Q: The target is ATP synthase epsilon chain 2 from Paraburkholderia xenovorans.

Target sequence: MSPTLRLTISTPASLLVNAQAIVALRAEDGSGSFGILPGHADFLTVLTPCVLRWRGTENIRRFCAVEEGVLRVSEGHSVTIACRSGMLGDSLAALEAQIETARARTLDTARNARVEQTRLHAQAVRQLLRYLRPSRGDA

Starting minibinder sequence: MTELEYVREVFMRLEGNDPYLREFLREIAEIKEKIRREKDPKRKAELREEKRKRVIFVEVVLNMADDLFGKGDDDEYWERLRELDED

Structure prediction before any mutation:
């Protein structure tokens, strides 16, 4: 009995991968490319535009292009991905070509983000979080 | 901004905010009503599969929200989802 992960990739419109047994997953976040194997610690991260890559128990390579998403690892084996859009495919090169615009947009956004934009964004997020989590109202 | 705050921000922008969650739950409720009214067993099965796909997406999002904000904050959404998933 070989340890496996259970991979789910879901968008609002479709379920691209439904709790499929896989042996390893490779993905990409802001820190770069990383891999997940069975027994991985609990983990939650934001995916950058990337082509997800994995092997099933039949040793068949599978690919999924994703643009924006959140990846969650739990219980040493469960991997769930919520993303706005994604596309399964058989060709890594074709899928990388499809996400090239999203990668360029992400890079341009980072280059255009400045300390001032980051400070303004953080202030707005803090104000929203205070609104959504009213601690004073309980008194 | 901490890494946790960043993940929370992206999650809320994508699909984790209340208006999106309410819309997804409303869609599930609409499919459930279509299932109730449908008489053709093949069409019923197709609608049940459509409902199940959407239930799974909301489950994925709510599990992420539990990690990000704590389990008590979205109990109302979990309760509604469980009601809608019953057949």
């Amino acid at each position: 009995m070989s340890p496996t992960l259970r991979l789910t990739i879901s968008t609002p419109a479709s379920l691209l991968v439904n709790a499929q047994a896989i042996v390893a997953l490779r993905a990409e976040d802001g820190s770069g490319s990383f891999g997940i194997l069975p027994g991985h610690a609990d983990f939650l991260t934001v995916l950058t535009p990337c082509v997800l890559r994995w092997r099933g128990t039949e040793n068949i390579r599978r690919f999924c292009a994703v643009e924006e998403g959140v990846l969650r690892v739990s219980e040493g084996h469960s991997v769930t991905i919520a993303c706005r859009s994604g596309m399964l495919g058989d060709s890594l090169a074709a899928l990388e070509a499809q996400i090239e615009t999203a990668r360029a947009r992400t890079l341009d956004t980072a280059r255009n983000a400045r300390v001032e934009q980051t400070r303004l964004h953080a202030q707005a997020v803090r104000q929203l979080l205070r609104y959504l989590r009213p601690s004073r109202g309980d008194a | 901004m901490t890494e946790l705050e960043y993940v929370r921000e992206v999650f809320m922008r994508l699909e984790g905010n209340d208006p999106y969650l309410r819309e997804f739950l409303r869609e599930i409720a609409e499919i459930k009503e279509k299932i109730r009214r449908e008489k053709d067993p093949k069409r019923k099965a197709e609608l049940r599969e459509e409902k199940r796909k959407r239930v799974i997406f909301v489950e994925v999002v709510l599990n992420m929200a539990d990690d990000l904000f704590g389990k008590g904050d979205d109990d109302e959404y979990w309760e509604r989802l469980r009601e809608l998933d019953e057949d």

A: Every structure and effect described here is computed rather than measured.

Q: The first trial is Glu3Arg, in the binder's helix 1, where the glutamate has no stable contact with the target. Would you expect it to help engagement?

A: Yes, it is predicted to help. The binder shifts, and Arg3 hydrogen-bonds to the backbone of target Leu44 and to Thr45, which it also rests against. Arginine's length and hydrogen-bond donors probably let it engage a strand that glutamate cannot. This variant becomes the baseline, the design that further swaps build on.

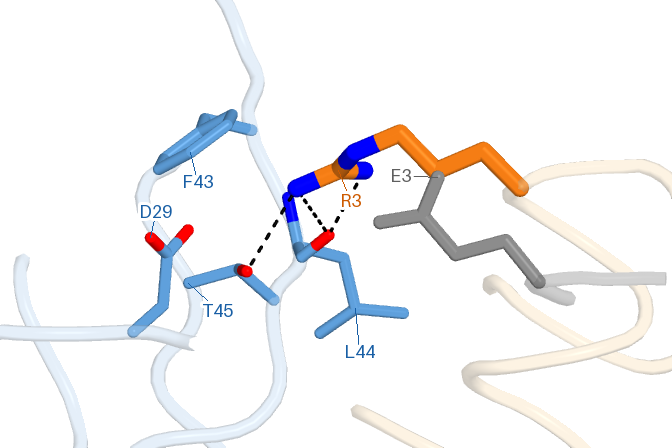
Glu3Arg with target Asp29, Phe43, Leu44 and Thr45, showing the old side chain in gray, the new in orange and target residues in blue. Dashes in these pictures mark polar contacts in a single prediction; a bond that most other predictions lack is treated as absent in the text.

Q: Binder Lys53 and Ile56, in helix 3, both lie against target Leu15. Hypothetically, would Lys53Val with Ile56His make binding worse or better?

A: Far worse, by prediction, so the baseline stays. Val53 meets target Ala13 and Ser14 instead, His56 remains on Leu15, and the repositioned binder loses its Tyr6 contact with target Val46. Poorer nonpolar cover for Leu15 may contribute, but neither swap can be blamed alone.

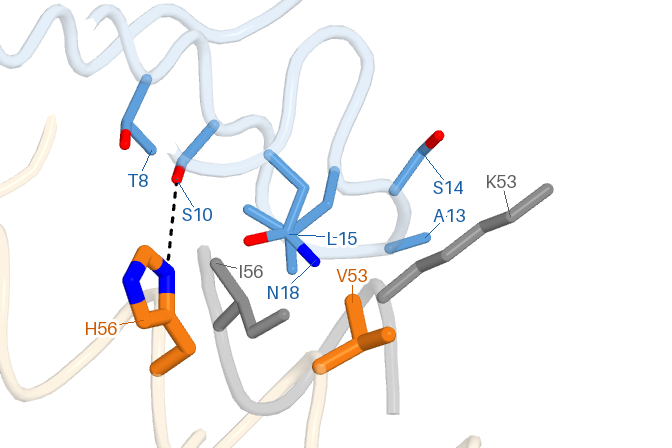
Lys53Val and Ile56His, with target residues including Ala13, Ser14 and Leu15.

Q: Lys53Glu replaces only that lysine beside target Leu15. Which describes this variant: a stronger binder than the baseline, or a weaker one?

A: A far stronger one in the model, and the swap is carried forward. Glu53 keeps the packing against Leu15 and adds a hydrogen bond to its backbone. A carboxylate can accept a bond from a backbone amide, which lysine cannot, and that may explain the gain. Binder Glu76 also forms a salt bridge with target Arg136.

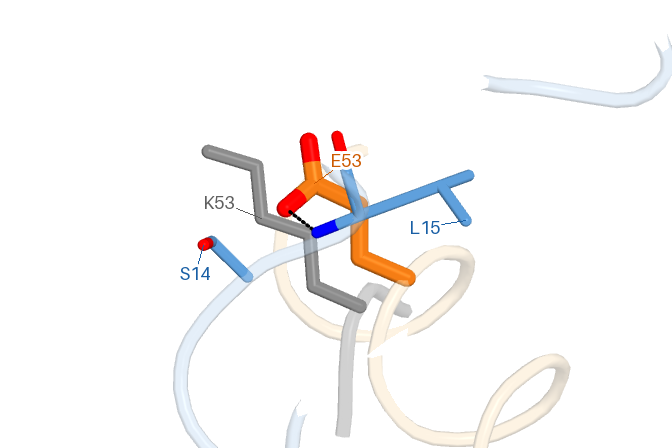
Lys53Glu with target Ser14 and Leu15.

Q: Next door, binder Arg52 only grazes target Asn18. Is the Arg52Tyr variant worse at binding than the baseline?

A: Yes, it is predicted to be worse, and is dropped. Tyr52 lies against target Leu15 and Asn18 and hydrogen-bonds to the latter. But the binder moves, losing the Glu53 hydrogen bond, the Glu76 salt bridge and its Phe11 contact with target Val70. Those losses seem to outweigh the local gain.

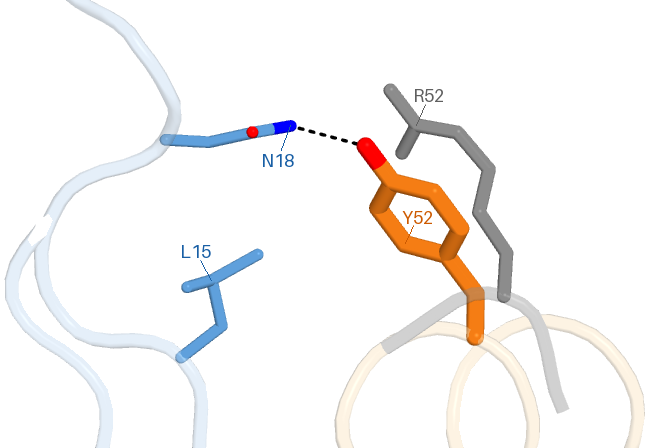
Arg52Tyr with target Leu15 and Asn18.

Q: Phe11Val shrinks the helix 1 residue that touches target Val70. Good idea or bad idea for binding?

A: Bad idea; predicted binding drops sharply, so Phe11 stays. Val11 makes no lasting contact, and in the altered pose binder Val7 leaves target Leu44 and Val46, while binder Leu14 leaves target Glu68. Valine is probably too short to fill the ring's place.

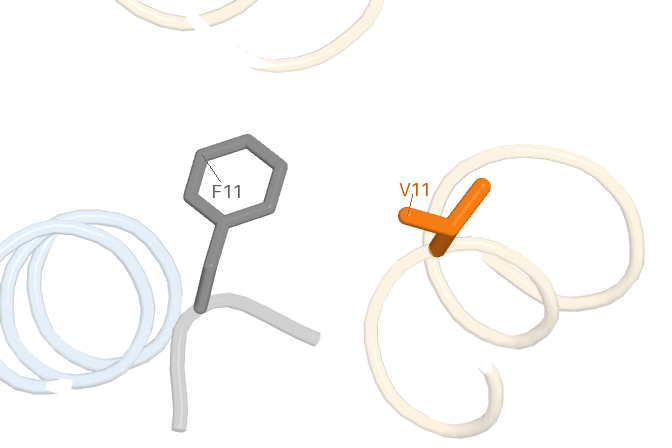
Phe11Val, with the old binder overlaid on the new pose and no target residue near enough to draw.

Q: Binder Asp67, in helix 3, sits against target Arg72 and forms a salt bridge with it. Would you expect Asp67Gly to help?

A: No, it is expected to hinder engagement greatly, and is not kept. Gly67 hardly reaches Arg72. The binder shifts, breaking its Arg13 salt bridge to target Glu68 and the Glu53 hydrogen bond. Losing the charge pair is a likely cause, and glycine may also loosen the helix.

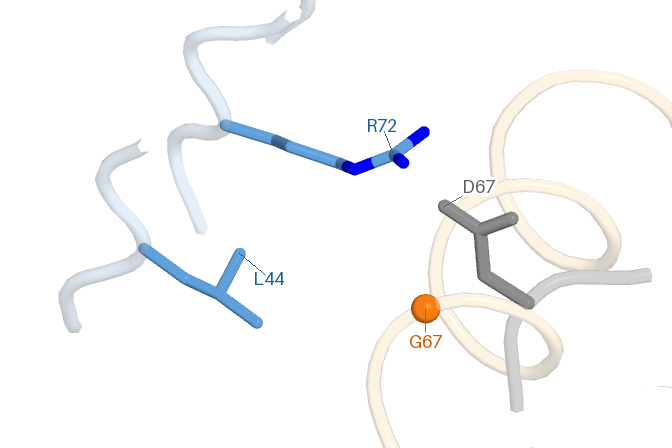
Asp67Gly with target Leu44 and Arg72.

Q: Binder Gly16, at the end of helix 1, has no regular target partner. Would Gly16Ile make binding worse or better?

A: Much worse in the prediction, so the glycine remains. Ile16 just brushes target Leu128. In the changed pose, binder Glu15 gains a salt bridge to target Arg84, but binder Arg13 loses its own to Glu68. Glycine may permit a backbone turn here that branched isoleucine resists.

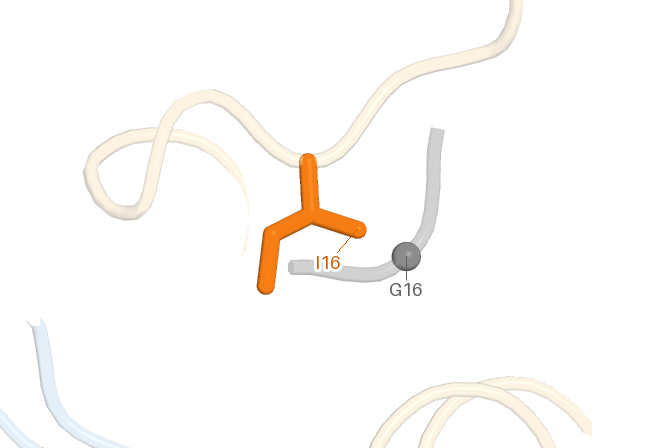
Gly16Ile, with no target residue close enough to show.

Q: Binder Glu53 touches target Leu15 and hydrogen-bonds to its backbone. Is Glu53Pro a stronger binder than the baseline, or a weaker one?

A: A far weaker one, as modelled, and Glu53 stays. Pro53 contacts target Ser14 and Leu15 without the hydrogen bond, and the Glu76 salt bridge goes as the binder moves. Proline's side chain has no acceptor, and it may distort helix 3.

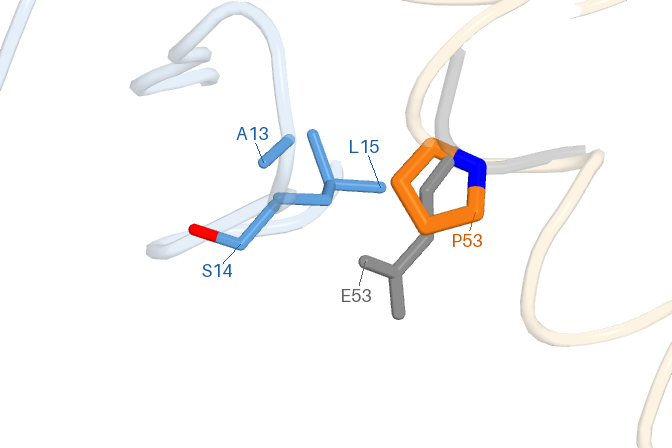
Glu53Pro with target Ala13, Ser14 and Leu15, the old binder overlaid on the new pose.

Q: Binder Asp18, in helix 2, makes no consistent target contact. Is Asp18Arg worse at binding than the baseline?

A: Yes, it is computed to be far worse, and is set aside. Arg18 skims target Leu132, while helix 1 resettles: binder Glu9 and Val10 pick up contacts on target Val46 and Leu44 as binder Tyr6 and Val7 lose theirs. Aspartate often stabilizes the start of a helix, so the harm may come through the binder's own shape.

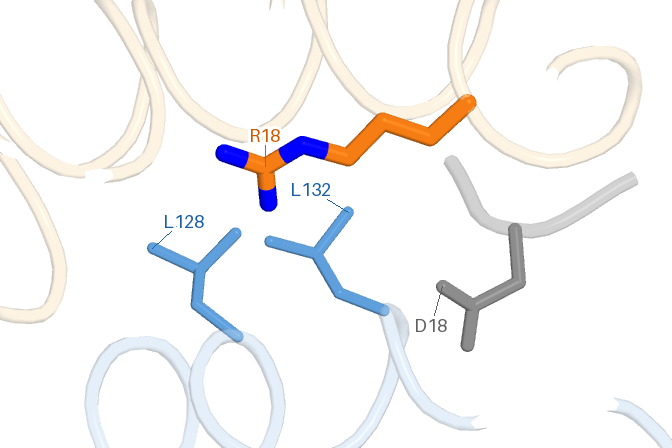
Asp18Arg with target Leu128 and Leu132, the old binder superimposed on the new pose.

Q: Glu76Gly removes the helix 4 side chain that lies against target Arg136 in a salt bridge. Good idea or bad?

A: Bad idea; modelled binding falls steeply, and the baseline stands. The pose changes and Gly76 has no stable hold on the target. The missing charge, a more flexible helix or both could be responsible.

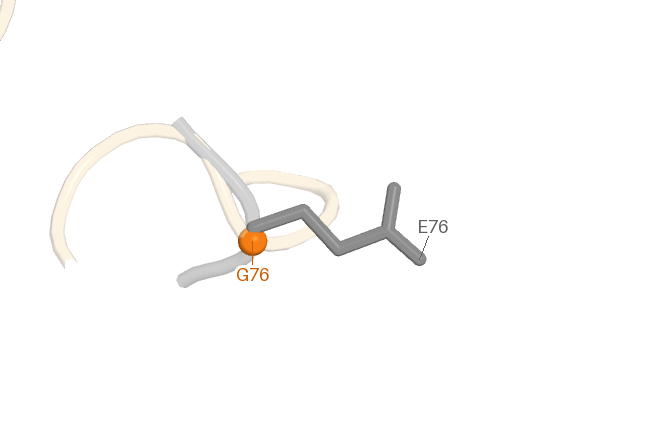
Glu76Gly, with the old binder overlaid on the new pose and no target residue in drawing range.

Q: Back at binder Asp67, the salt-bridge partner of target Arg72, would you expect Asp67Ser to help engagement?

A: No, it is predicted to hinder it, so Asp67 stays. Ser67 hydrogen-bonds to Arg72, but the binder shifts and loses contacts, including its Val7 packing with target Leu44. The setback is smaller than with glycine, suggesting that a neutral hydrogen bond partly replaces the charge pair.

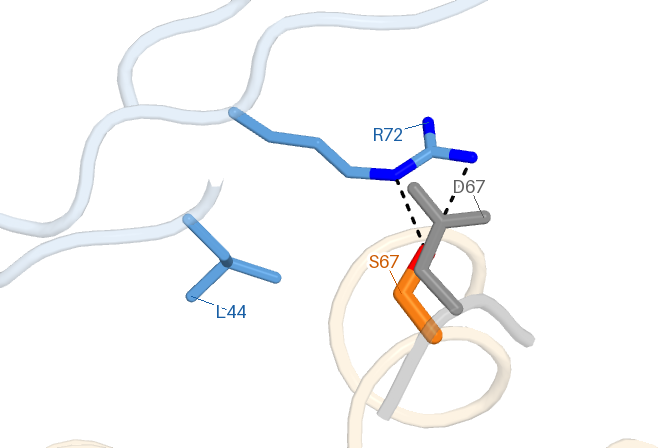
Asp67Ser with target Leu44 and Arg72.

Q: Glu76Asp shortens the binder's acid paired with target Arg136. Hypothetically, is binding worse or better?

A: Far worse, the model predicts, and Glu76 is retained. Asp76 finds no steady partner, and the shifted binder loses its Phe11 contact with target Val70. Charge alone seems insufficient. Glutamate has more reach and suits a helix better than aspartate or glycine, and either property could matter.

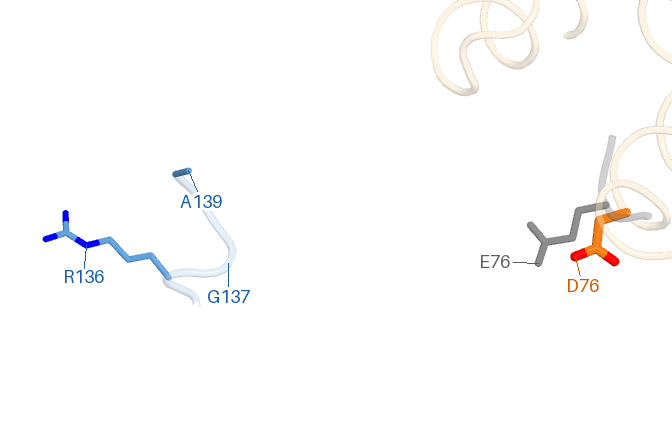
Glu76Asp with target Arg136, Gly137 and Ala139.

Q: Binder Val10, in helix 1, nestles against target Val46 and Glu68. Does Val10Lys give a stronger binder or a weaker one?

A: A much weaker one by prediction, so it is discarded. Lys10 holds neither Glu68 nor any other target residue. The binder moves, and its Arg13 and Leu14 also lose Glu68. This spot seems to suit a compact nonpolar group, despite the acid nearby.

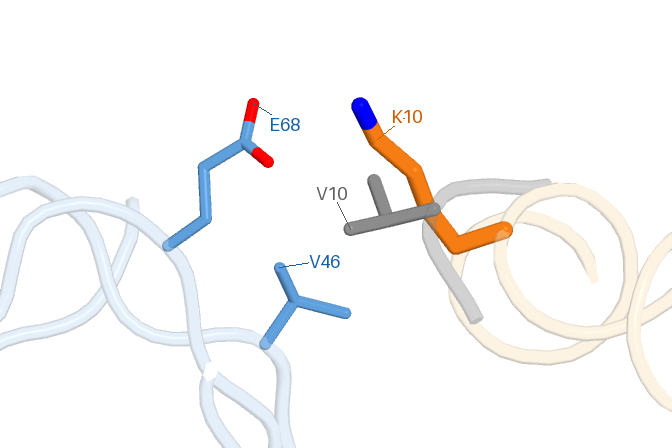
Val10Lys with target Val46 and Glu68.

Q: Binder Glu15, in helix 1, touches target Ala82, while Asn17 in the following loop has no stable target contact. Is Glu15Phe with Asn17Ser worse than the baseline?

A: No, predicted binding is better, and both swaps join the baseline. Phe15 covers target Ala82 and Cys83, while Ser17 makes no lasting contact. A ring plausibly suits this nonpolar patch better than a charge, though neither swap is tested alone. The gain comes despite losing the Glu76 salt bridge and the contacts of binder Phe11 and Leu14 with target Val70 and Gly69, respectively.

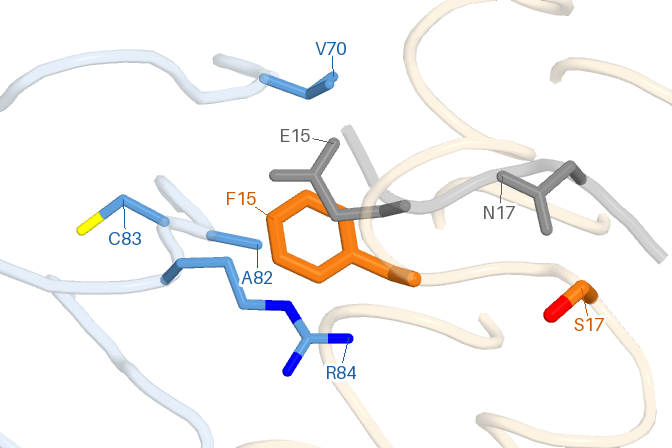
Glu15Phe and Asn17Ser with target Val70, Ala82, Cys83 and Arg84.

Q: Phe24Arg replaces the helix 2 ring resting on target Pro12. Good idea or bad idea?

A: Neither, really. Predicted binding holds about steady, and the baseline keeps Phe24. Arg24 only brushes Pro12, but binder Phe15 gains target Val70 and binder Val60 gains target Ala82, which may compensate.

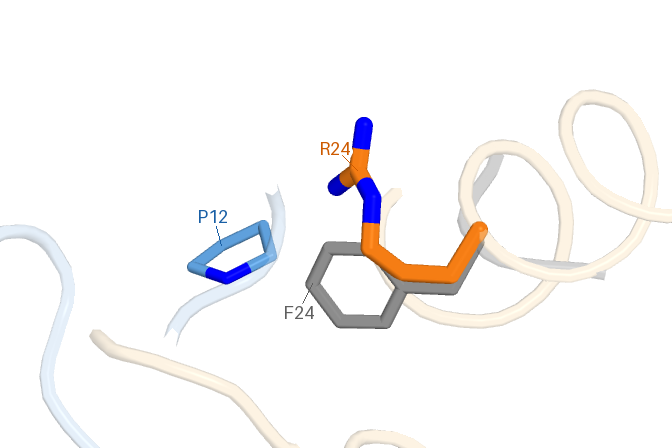
Phe24Arg with target Pro12, the old binder overlaid on the new pose.

Q: Binder Glu5, in helix 1, has no persistent target contact. Would you expect Glu5Gln to help?

A: No, modelled engagement seems unaffected, and the swap is not adopted. The pose shifts, but Gln5 finds no partner either, so this charge probably matters little.

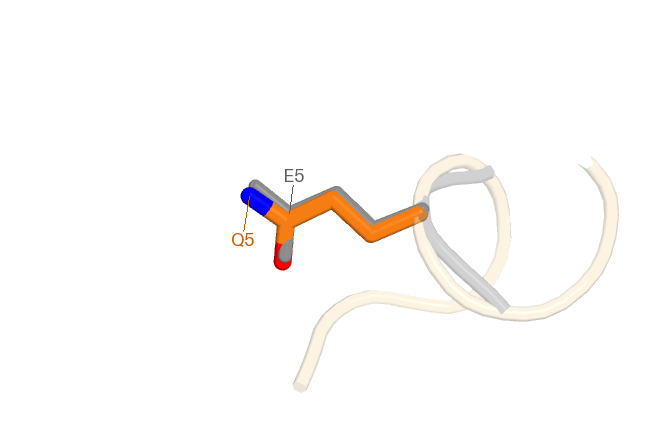
Glu5Gln, with the old binder superimposed on the new pose and no target residue near enough to show.

Q: Binder Met1, at the chain's start, has no firm target contact, while Phe57 in helix 3 lies across target Ser10, Thr11 and Pro12. Would Met1Ile with Phe57Val make binding worse or better?

A: Far worse in the prediction, and neither is kept. Ile1 remains unengaged, Val57 scarcely reaches target Ser10, Thr11 and Ser14, and the binder shifts and loses the Glu53 hydrogen bond. Removing the broad ring is the likelier cause, but the pair leaves that unproven.

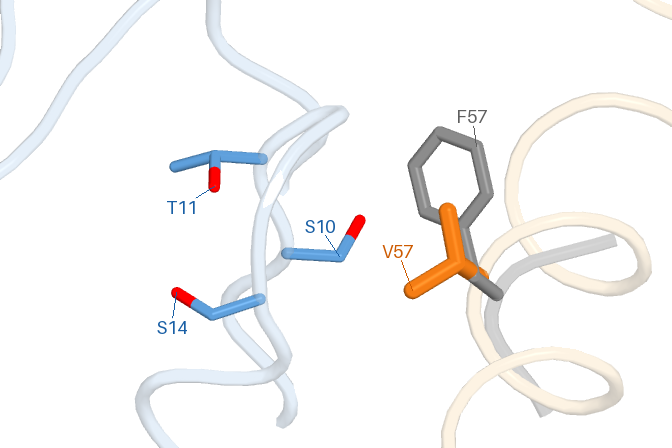
Phe57Val with target Ser10, Thr11 and Ser14, the old binder overlaid on the new pose.

Q: Which design ranks best overall?

A: The one carrying Glu3Arg, Glu15Phe, Asn17Ser and Lys53Glu. It is predicted to bind far better than the start, with a confidently modelled interface.

Its sequence: MTRLEYVREVFMRLFGSDPYLREFLREIAEIKEKIRREKDPKRKAELREEKRERVIFVEVVLNMADDLFGKGDDDEYWERLRELDED

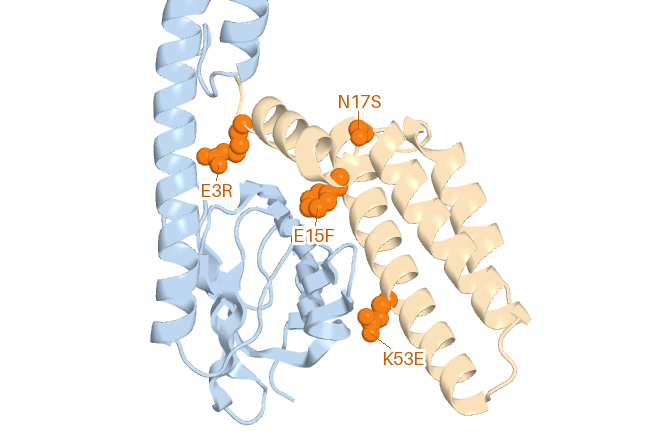
The final complex, with the target pale blue, the binder pale orange and side chains that differ from the start as orange spheres.

Q: What does this target want from a binder?

A: The predictions favor nonpolar side chains from helices 1 and 3 laid over the target's strands. In helix 1, Tyr6, Val7 and Val10 cover target Val46, and Phe15 covers target Ala82 and Cys83. In helix 3, Ile56 meets target Leu15, aromatic Phe57 spans target Ser10 to Pro12, and Val60 touches target Thr80. Binder Met64 sits among target Val70, Arg72, Ile81 and Ala82, and binder Leu68 joins Val7 on target Leu44.

Around that core, they favor well-placed polar groups: glutamate at binder position 53 for the target's Leu15 backbone, aspartate at 67 for target Arg72, and arginine at 13 for target Glu68. Binder Arg3, Phe11 and Glu76 are also favored in their trials, although their contacts do not persist in the final model.

They disfavor shrinking the binder's Phe11 and probably Phe57, or placing lysine at 10, tyrosine at 52, proline at 53, glycine or serine at 67, and glycine or aspartate at 76. They also favor keeping binder Gly16 and Asp18, which may shape the interface without steadily touching the target.